User: The target is an Hpt domain-containing protein from Hyphomicrobiales: MAAFNIACEAPDSGPTPRPSGDRPIDLVHLAKQTGGDKNLEAEVLTIFAKQIRKAVHELPGLSGNAQVRLAHTIAGSAKGVGAFEVARTAEAIENKPGQARLLTAFTKAVVSVDSFIIGLNR

The starting binder is a nanobody, numbered sequentially along its chain: QVQLQESGGGLVQAGGSLRLSCVASGRIPSGAFMVWFRQAPGKERKFVAAINSWGSSYAESVKGRFTISRDNAKNTVHLQMNSLKPEDTAVYYCHSVDLESPAKYWGKGTQVTVSS

Predicted structure:
């Protein structure tokens, strides 16, 4: 995986391996879901990045049912690509719509993923 | 497990059109990415187009000529292929990037042959 190889940040003294749990996207999961196809990985992440950027702007203005439906869709897409913190925070909104604190947590998760995806394109 | 079946391939003259279909045996989750790949003889499988509930993306070589669409009521994804070129000759595969399971299903493929 030449274009998307990322050197693991490993704590030198960690007793337990943590392969990709610290990254905003679990690249092992993504590779399994895409069969290791680098072009598919890049294109899926491109669509996903646009989706989550739009969701950050749209979610606060949506009514409860519409917010739940969008959050549900984002959670599904996020799980598919291995963006599990985005998925978790979207599920929280799905369960309790209209909570500003949950929208803030979602936004933080999205920013982390978006920055990571931008870095992969380098 | 969801099973995928491609259809709609065939022999067509350059400049012609074909519409491929991919039918899923089970419900496709709304967030799932549905993807078309193609594999020319002796070459690696290459990305063609992807779609989820939010948007779609295309390989540069097919932009403006191919359109991916999704019919959730029929659990079907389509690939409308216009202005076909001999370079589009390949077996076309449907694929699902799915949620929680590591299992993935590749379709059996449908042959598209574009003659000069």
């Amino acid at each position: 995986m030449a274009a998307f190889n990322i050197a693991c940040e490993a704590p030198d003294s960690g007793p337990t391996p943590r392969p990709s749990g610290d990254r905003p996207i679990d690249l092992v999961h993504l590779a399994k879901q895409t069969g290791g196809d680098k072009n598919l990985e890049a294109e899926v992440l491109t669509i996903f990045a646009k989706q989550i950027r739009k969701a950050v702007h749209e979610l606060p203005g949506l009514s409860g049912n519409a917010q739940v439906r969008l959050a549900h869709t984002i959670a599904g897409s996020a799980k598919g690509v291995g963006a599990f913190e985005v998925a978790r925070t979207a599920e929280a909104i799905e369960n309790k719509p209209g909570q500003a604190r949950l929208l803030t947590a979602f936004t933080k998760a999205v920013v982390s993923v978006d920055s990571f995806i931008i870095g992969l394109n380098r | 497990q969801v099973q995928l079946q491609e259809s709609g391939g065939g022999l067509v003259q350059a400049g012609g059109s074909l519409r491929l279909s991919c039918v899923a045996s089970g419900r496709i989750p709304s967030g799932a990415f549905m993807v078309w790949f193609r594999q020319a003889p002796g070459k690696e499988r290459k990305f063609v187009a992807a779609i989820n509930s939010w948007g779609s993306s295309y390989a540069e070589s097919v932009k403006g000529r191919f359109t991916i669409s999704r019919d959730n009521a029929k659990n079907t994804v389509h690939l409308q292929m216009n202005s076909l070129k001999p370079e589009d000759t390949a077996v076309y595969y449907c694929h699902s990037v799915d949620l929680e399971s590591p299992a993935k299903y590749w379709g059996k493929g449908t042959q598209v042959t574009v003659s000069s």

Reply: All structures and binding outcomes here are computed predictions, not laboratory measurements.

User: How does a variant with valine 97 to proline and leucine 99 to arginine bind, compared with the starting design?

Reply: It is predicted to bind more weakly. In CDR3, Val97 originally rests against target Gln33, and Leu99 against target Lys79. The variant cannot be placed reliably. Proline may constrain the loop, or arginine may repel that lysine.

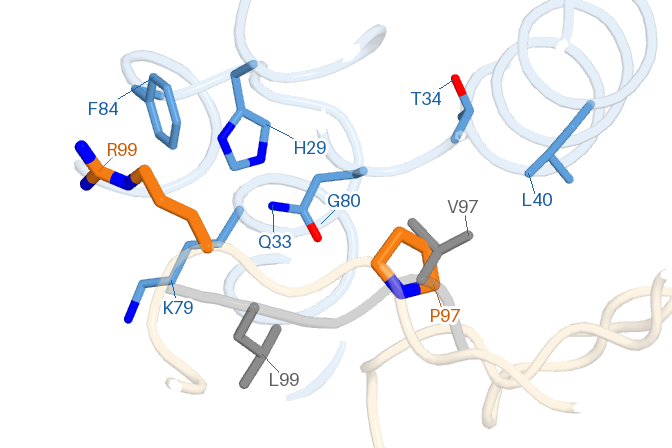
Valine 97 to proline and leucine 99 to arginine near target Gln33 and Lys79, with old side chains gray, new ones orange and target residues blue. Dashes in these pictures mark polar contacts in a single prediction; a bond that most other predictions lack is treated as absent in the text.

User: What is the consequence of alanine 32 to threonine?

Reply: Reduced predicted binding. Neither side chain at this CDR1 position keeps steady contact with the target, so the contacts offer no explanation.

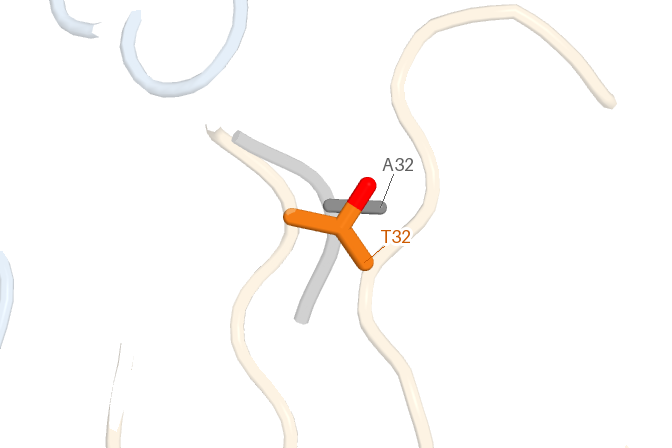
Alanine 32 to threonine, with no target residue close enough to draw.

User: Would phenylalanine 33 to proline be a gain or a loss?

Reply: A large predicted loss. Phe33 in CDR1 lies against target Val44, Ile47, Phe48, Ser77 and Val81, a mostly hydrophobic helical surface. With proline, no dependable pose emerges, probably because it cannot cover that patch and restricts the backbone.

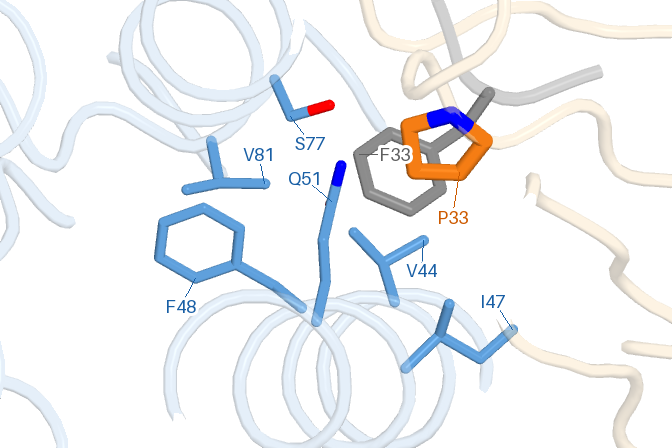
Phenylalanine 33 to proline beside target Val44, Ile47, Phe48 and Val81.

User: Characterise the outcome of tryptophan 54 to tyrosine.

Reply: Improved predicted binding, making this the incumbent, the best design so far. In CDR2, Trp54 touches target Gln51, Lys54 and Leu70. Tyrosine trades Leu70 for Lys50, while the binder's Phe47 gains target Asn39. A smaller, hydroxyl-bearing ring may suit these polar neighbours.

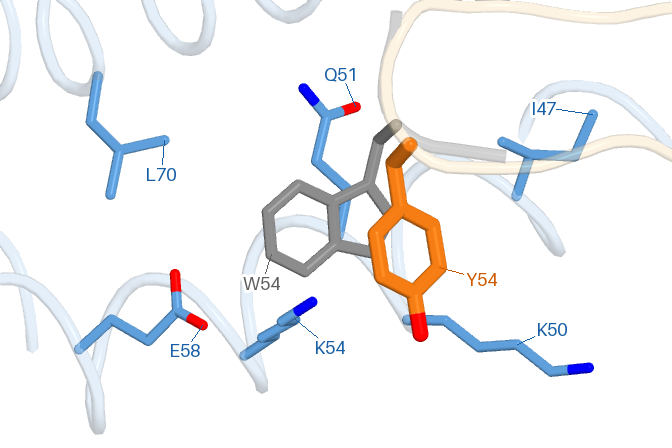
Tryptophan 54 to tyrosine near target Lys50, Gln51, Lys54 and Leu70.

User: How does serine 30 to lysine with alanine 103 to methionine compare?

Reply: It is expected to bind more weakly than the incumbent. Ser30 hydrogen-bonds to target Thr73, which lysine only grazes. Ala103 sits against target Gln33, whereas methionine merely brushes Lys32, Gln33 and Gly35. Either longer side chain could be a poorer fit.

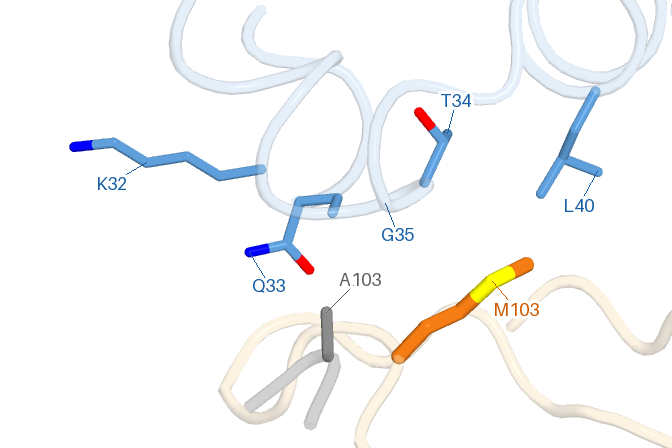
Alanine 103 to methionine near target Lys32, Gln33 and Gly35.

User: What follows from phenylalanine 33 to tyrosine with proline 102 to glycine?

Reply: Enhanced predicted binding, and both mutations carry forward. The pose shifts: Tyr33 keeps target Val44 and Ile47 but leaves Phe48, Ser77 and Val81. Gly102 skims target Gln33, where proline had no steady contact.

The binder's Ser56 gains a backbone hydrogen bond to target Lys50, and Leu99 gains one to target Gln33, also nestling against it. The binder loses the bonds from Ser30 to target Thr73 and Gly31 to target Ser77, and Phe47's contact with target Asn39. Tyrosine's hydroxyl or a more flexible CDR3 could drive the shift.

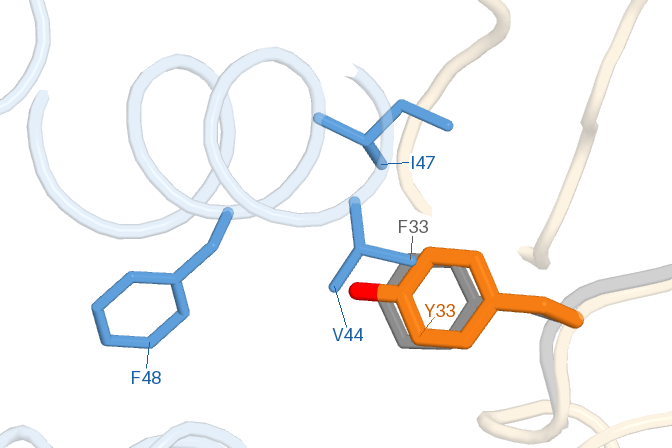
Phenylalanine 33 to tyrosine near target Val44, Ile47 and Phe48, with the old binder laid onto the new pose.

User: Is serine 57 to histidine a gain or a loss?

Reply: A predicted loss. Ser57 in CDR2 hydrogen-bonds to target Glu43 and touches Ile47. Histidine keeps these and adds Thr46. The binder's Leu99 gains target Val44, but its Phe47 loses target Leu40, so the bulkier ring may disturb the neighbouring fit.

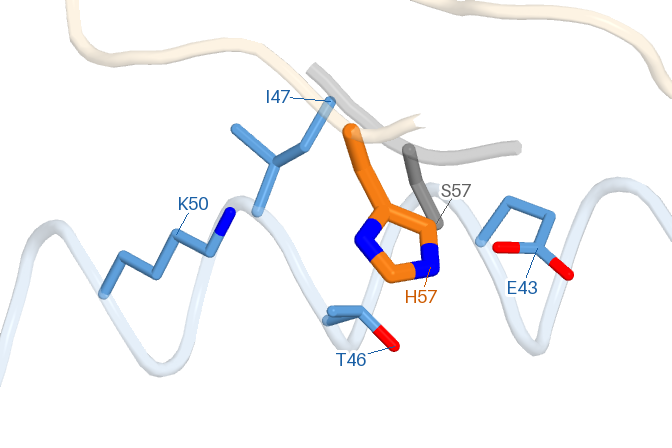
Serine 57 to histidine beside target Glu43, Thr46 and Ile47.

User: What is the outcome of tyrosine 33 to glutamate with glutamate 100 to leucine?

Reply: Severely impaired predicted binding, with no trustworthy pose. Tyr33 normally covers target Val44 and Ile47, and Glu100 lies against target Gly76. Putting a charge on the hydrophobic patch is a plausible cause, though the leucine may contribute.

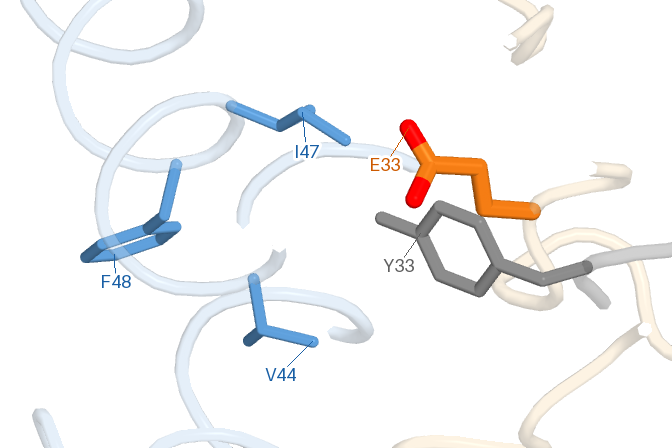
Tyrosine 33 to glutamate near target Val44, Ile47 and Phe48.

User: How does serine 53 to alanine with valine 97 to leucine compare?

Reply: It is predicted to bind more tightly and becomes the incumbent. Position 53 has no steady target contact either way. Val97 only grazes target Gln33 and Leu40, whereas leucine settles against Leu40. The binder's Lys104 gains contact with target Gln33, while Phe37 loses target Asp37. Longer hydrophobic reach may help, but the leucine is not tested alone.

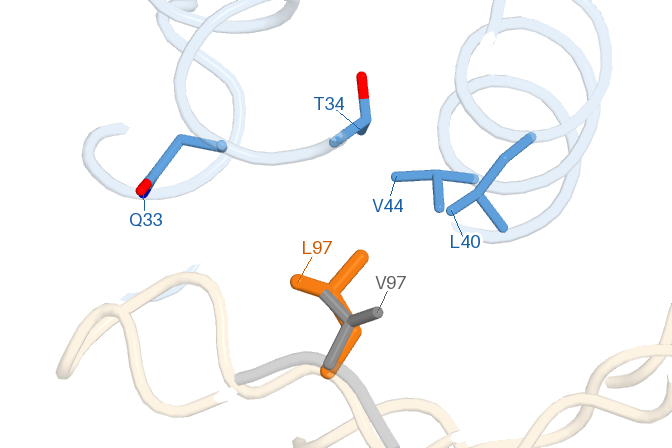
Valine 97 to leucine near target Gln33 and Leu40.

User: What is the consequence of serine 30 to aspartate with tyrosine 54 to tryptophan?

Reply: Essentially unaltered predicted binding, so the incumbent stays. Position 30 now lacks steady target contact with either residue. Tryptophan keeps tyrosine's contact with target Gln51 and adds Thr73. Tyrosine's earlier advantage may depend on the pose, or the aspartate may mask it.

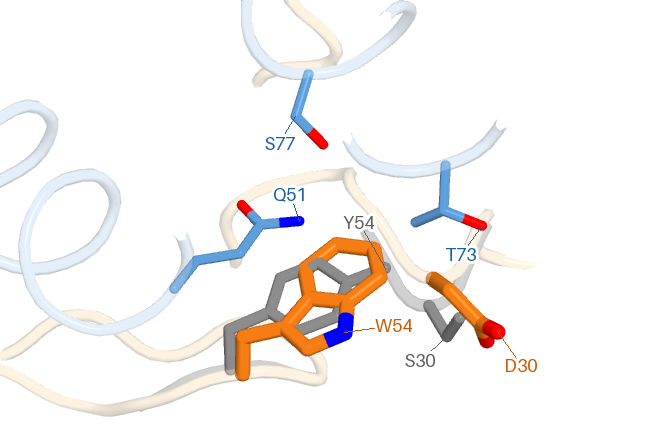
Tyrosine 54 to tryptophan and serine 30 to aspartate, with target Gln51, Thr73 and Ser77.

User: Would histidine 95 to tyrosine with glutamate 100 to serine be a gain or a loss?

Reply: A loss, as modelled. Either ring at binder position 95 only brushes target Leu40. Serine gives up Glu100's contact with target Gly76, perhaps being too short, though the tyrosine could also matter.

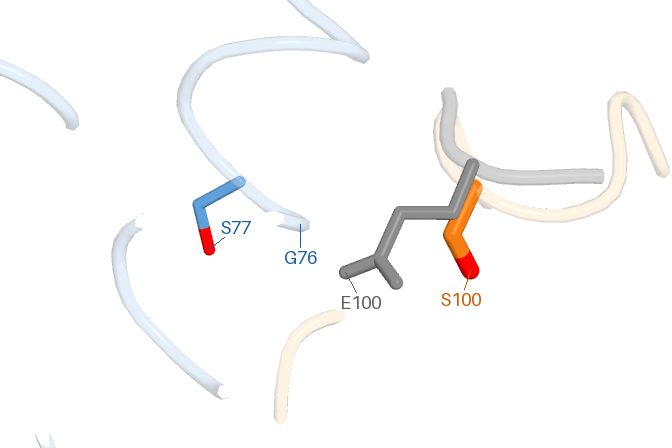
Glutamate 100 to serine near target Gly76 and Ser77.

User: Characterise glycine 31 to threonine with alanine 32 to threonine.

Reply: Roughly unchanged predicted binding, and neither is kept. Unlike glycine, Thr31 lightly touches target Gln51, Thr73 and Ser77, while position 32 still has no steady contact. Such glancing contacts seem to add little, unless they offset a cost from Thr32.

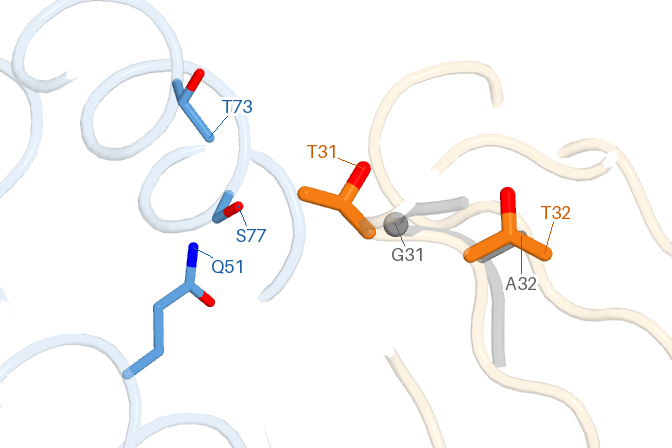
Glycine 31 to threonine and alanine 32 to threonine, with target Gln51, Thr73 and Ser77.

User: How does serine 56 to glutamate compare?

Reply: It is predicted to bind about as well as the incumbent, which stays. Both residues hydrogen-bond to target Lys50 through their backbone, which probably explains why the side chain matters little.

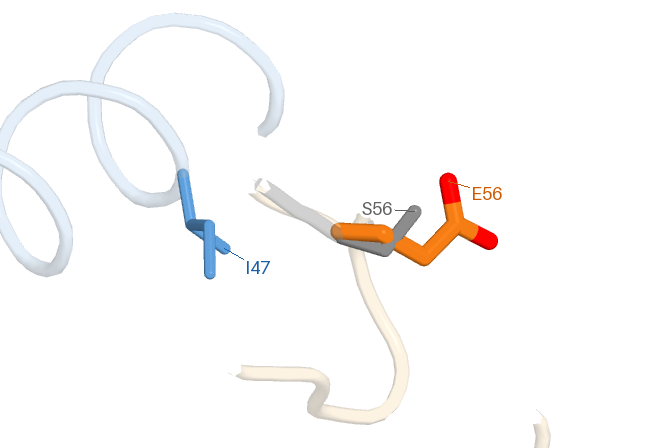
Serine 56 to glutamate near target Ile47.

User: What follows from valine 35 to alanine with glycine 55 to serine?

Reply: Greatly reduced predicted binding. Alanine loses Val35's contact with target Leu40. Gly55 skims target Ile47, whereas serine meets Lys50. The binder's Asn52 gains target Ile47, but Lys104 loses both its hydrogen bond and its close fit with target Gln33. A gap beside Leu40 or strain from replacing glycine could be responsible.

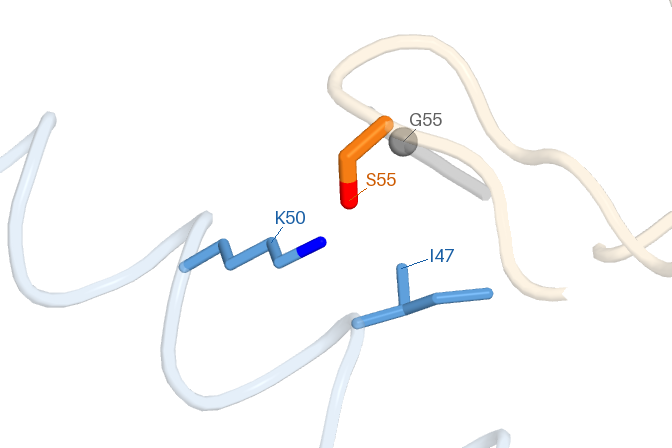
Glycine 55 to serine near target Ile47 and Lys50.

User: Is alanine 50 to aspartate a gain or a loss?

Reply: A large predicted loss. Ala50 in CDR2 lightly touches target Ile47. Aspartate presses against target Glu43, and the binder's Ser57 loses target Ile47. Repulsion between neighbouring negative charges is the likely cause.

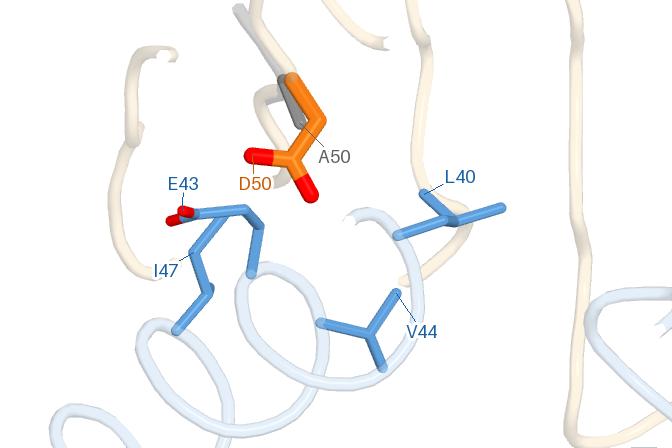
Alanine 50 to aspartate near target Glu43 and Ile47.

User: What is the outcome of glutamate 100 to glycine?

Reply: Impaired predicted binding. Glycine loses the contact with target Gly76, and the binder's Lys104 no longer bonds to or rests against target Gln33. Glutamate may both reach the target and help hold CDR3 in shape.

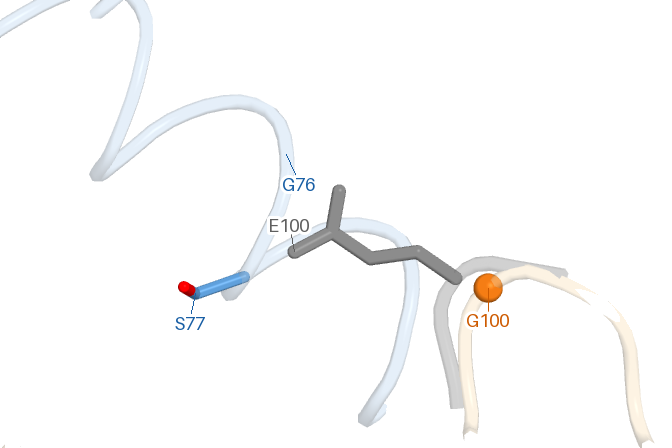
Glutamate 100 to glycine near target Gly76 and Ser77.

User: How does tyrosine 54 to lysine with lysine 104 to arginine compare?

Reply: It is expected to bind far more weakly, and its placement is uncertain. In the incumbent, Tyr54 leans on target Gln51, and Lys104 hydrogen-bonds to the backbone of target Gln33. Disrupting either could explain the result.

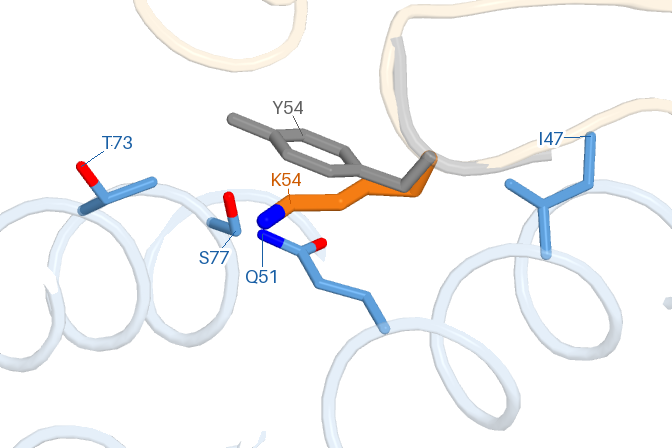
Tyrosine 54 to lysine near target Ile47 and Gln51, with the variant laid onto the earlier design's pose.

User: What is the consequence of tyrosine 33 to isoleucine with glycine 55 to aspartate?

Reply: Sharply reduced predicted binding. Isoleucine keeps target Val44 but loses Ile47. Asp55, replacing a glycine that skimmed target Ile47, touches target Lys50 and forms a salt bridge with Lys54. However, the pose shifts, separating the binder's Val35 from target Leu40 and Ser57 from target Glu43. The salt bridge apparently cannot compensate, and either mutation may cause the shift.

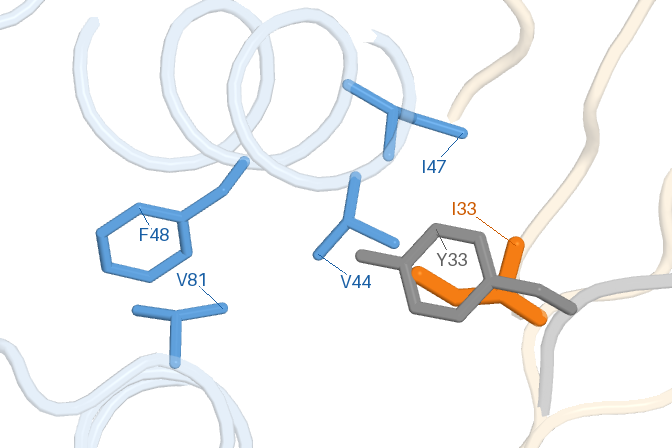
Tyrosine 33 to isoleucine near target Val44 and Ile47.

User: Would tyrosine 54 to arginine be a gain or a loss?

Reply: A large predicted loss. Arginine keeps the contact with target Gln51, while the binder's Phe37 gains target Asp37 and Leu97 gains target Thr34, so the contacts do not explain it. Together with the lysine variant, it suggests that a flexible, positive side chain substitutes poorly for a ring here.

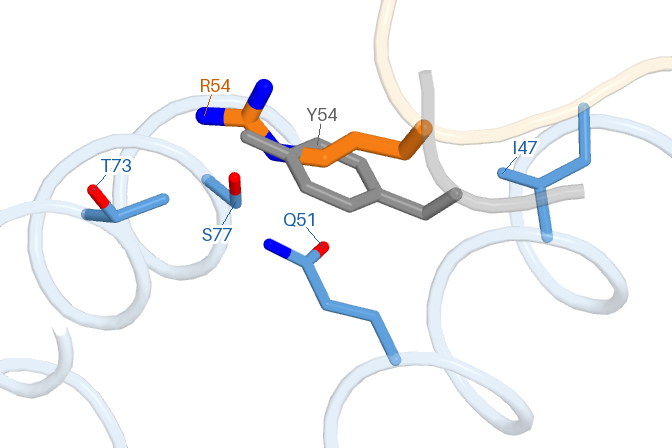
Tyrosine 54 to arginine near target Ile47, Gln51 and Thr73.

User: Which design is best overall?

Reply: The one carrying phenylalanine 33 to tyrosine, serine 53 to alanine, tryptophan 54 to tyrosine, valine 97 to leucine and proline 102 to glycine. It is predicted to bind far better than the start, with a confidently modelled interface.

Its sequence is: QVQLQESGGGLVQAGGSLRLSCVASGRIPSGAYMVWFRQAPGKERKFVAAINAYGSSYAESVKGRFTISRDNAKNTVHLQMNSLKPEDTAVYYCHSLDLESGAKYWGKGTQVTVSS

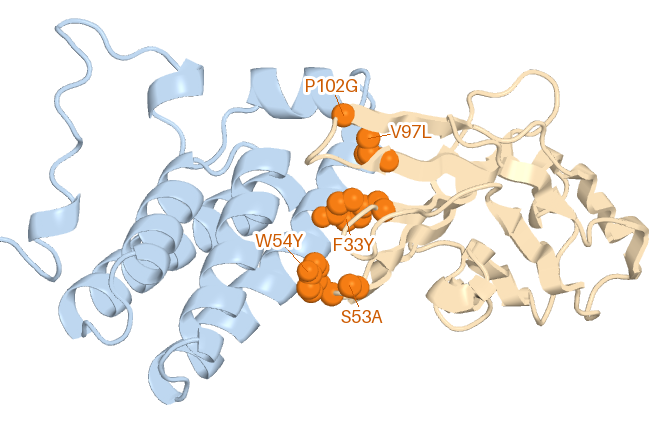
The final complex, with the target pale blue, the binder pale orange and side chains that differ from the start as orange spheres.

User: What does this target want from a binder?

Reply: The predictions favor hydrophobic cover for its helical face: an aromatic residue at binder position 33 over target Val44 and Ile47, and Val35, Phe37 and Leu97 around target Leu40. They also favor an aromatic ring at binder position 54 against target Gln51.

Polar contacts complete the modelled interface. The binder's small Ser57 bonds to target Glu43, the backbone of position 56 to target Lys50, and Leu99 and Lys104 to target Gln33. Leu99 also covers target Gly80 and Val81, while Glu100 reaches Gly76.

On the binder, the predictions argue against proline at 33, negative charge at 50, arginine at 54, histidine at 57 and shortening Glu100. Evidence from paired mutations is less certain, but favors keeping Val35 and Gly55 and avoiding glutamate or isoleucine at 33 and lysine at 54.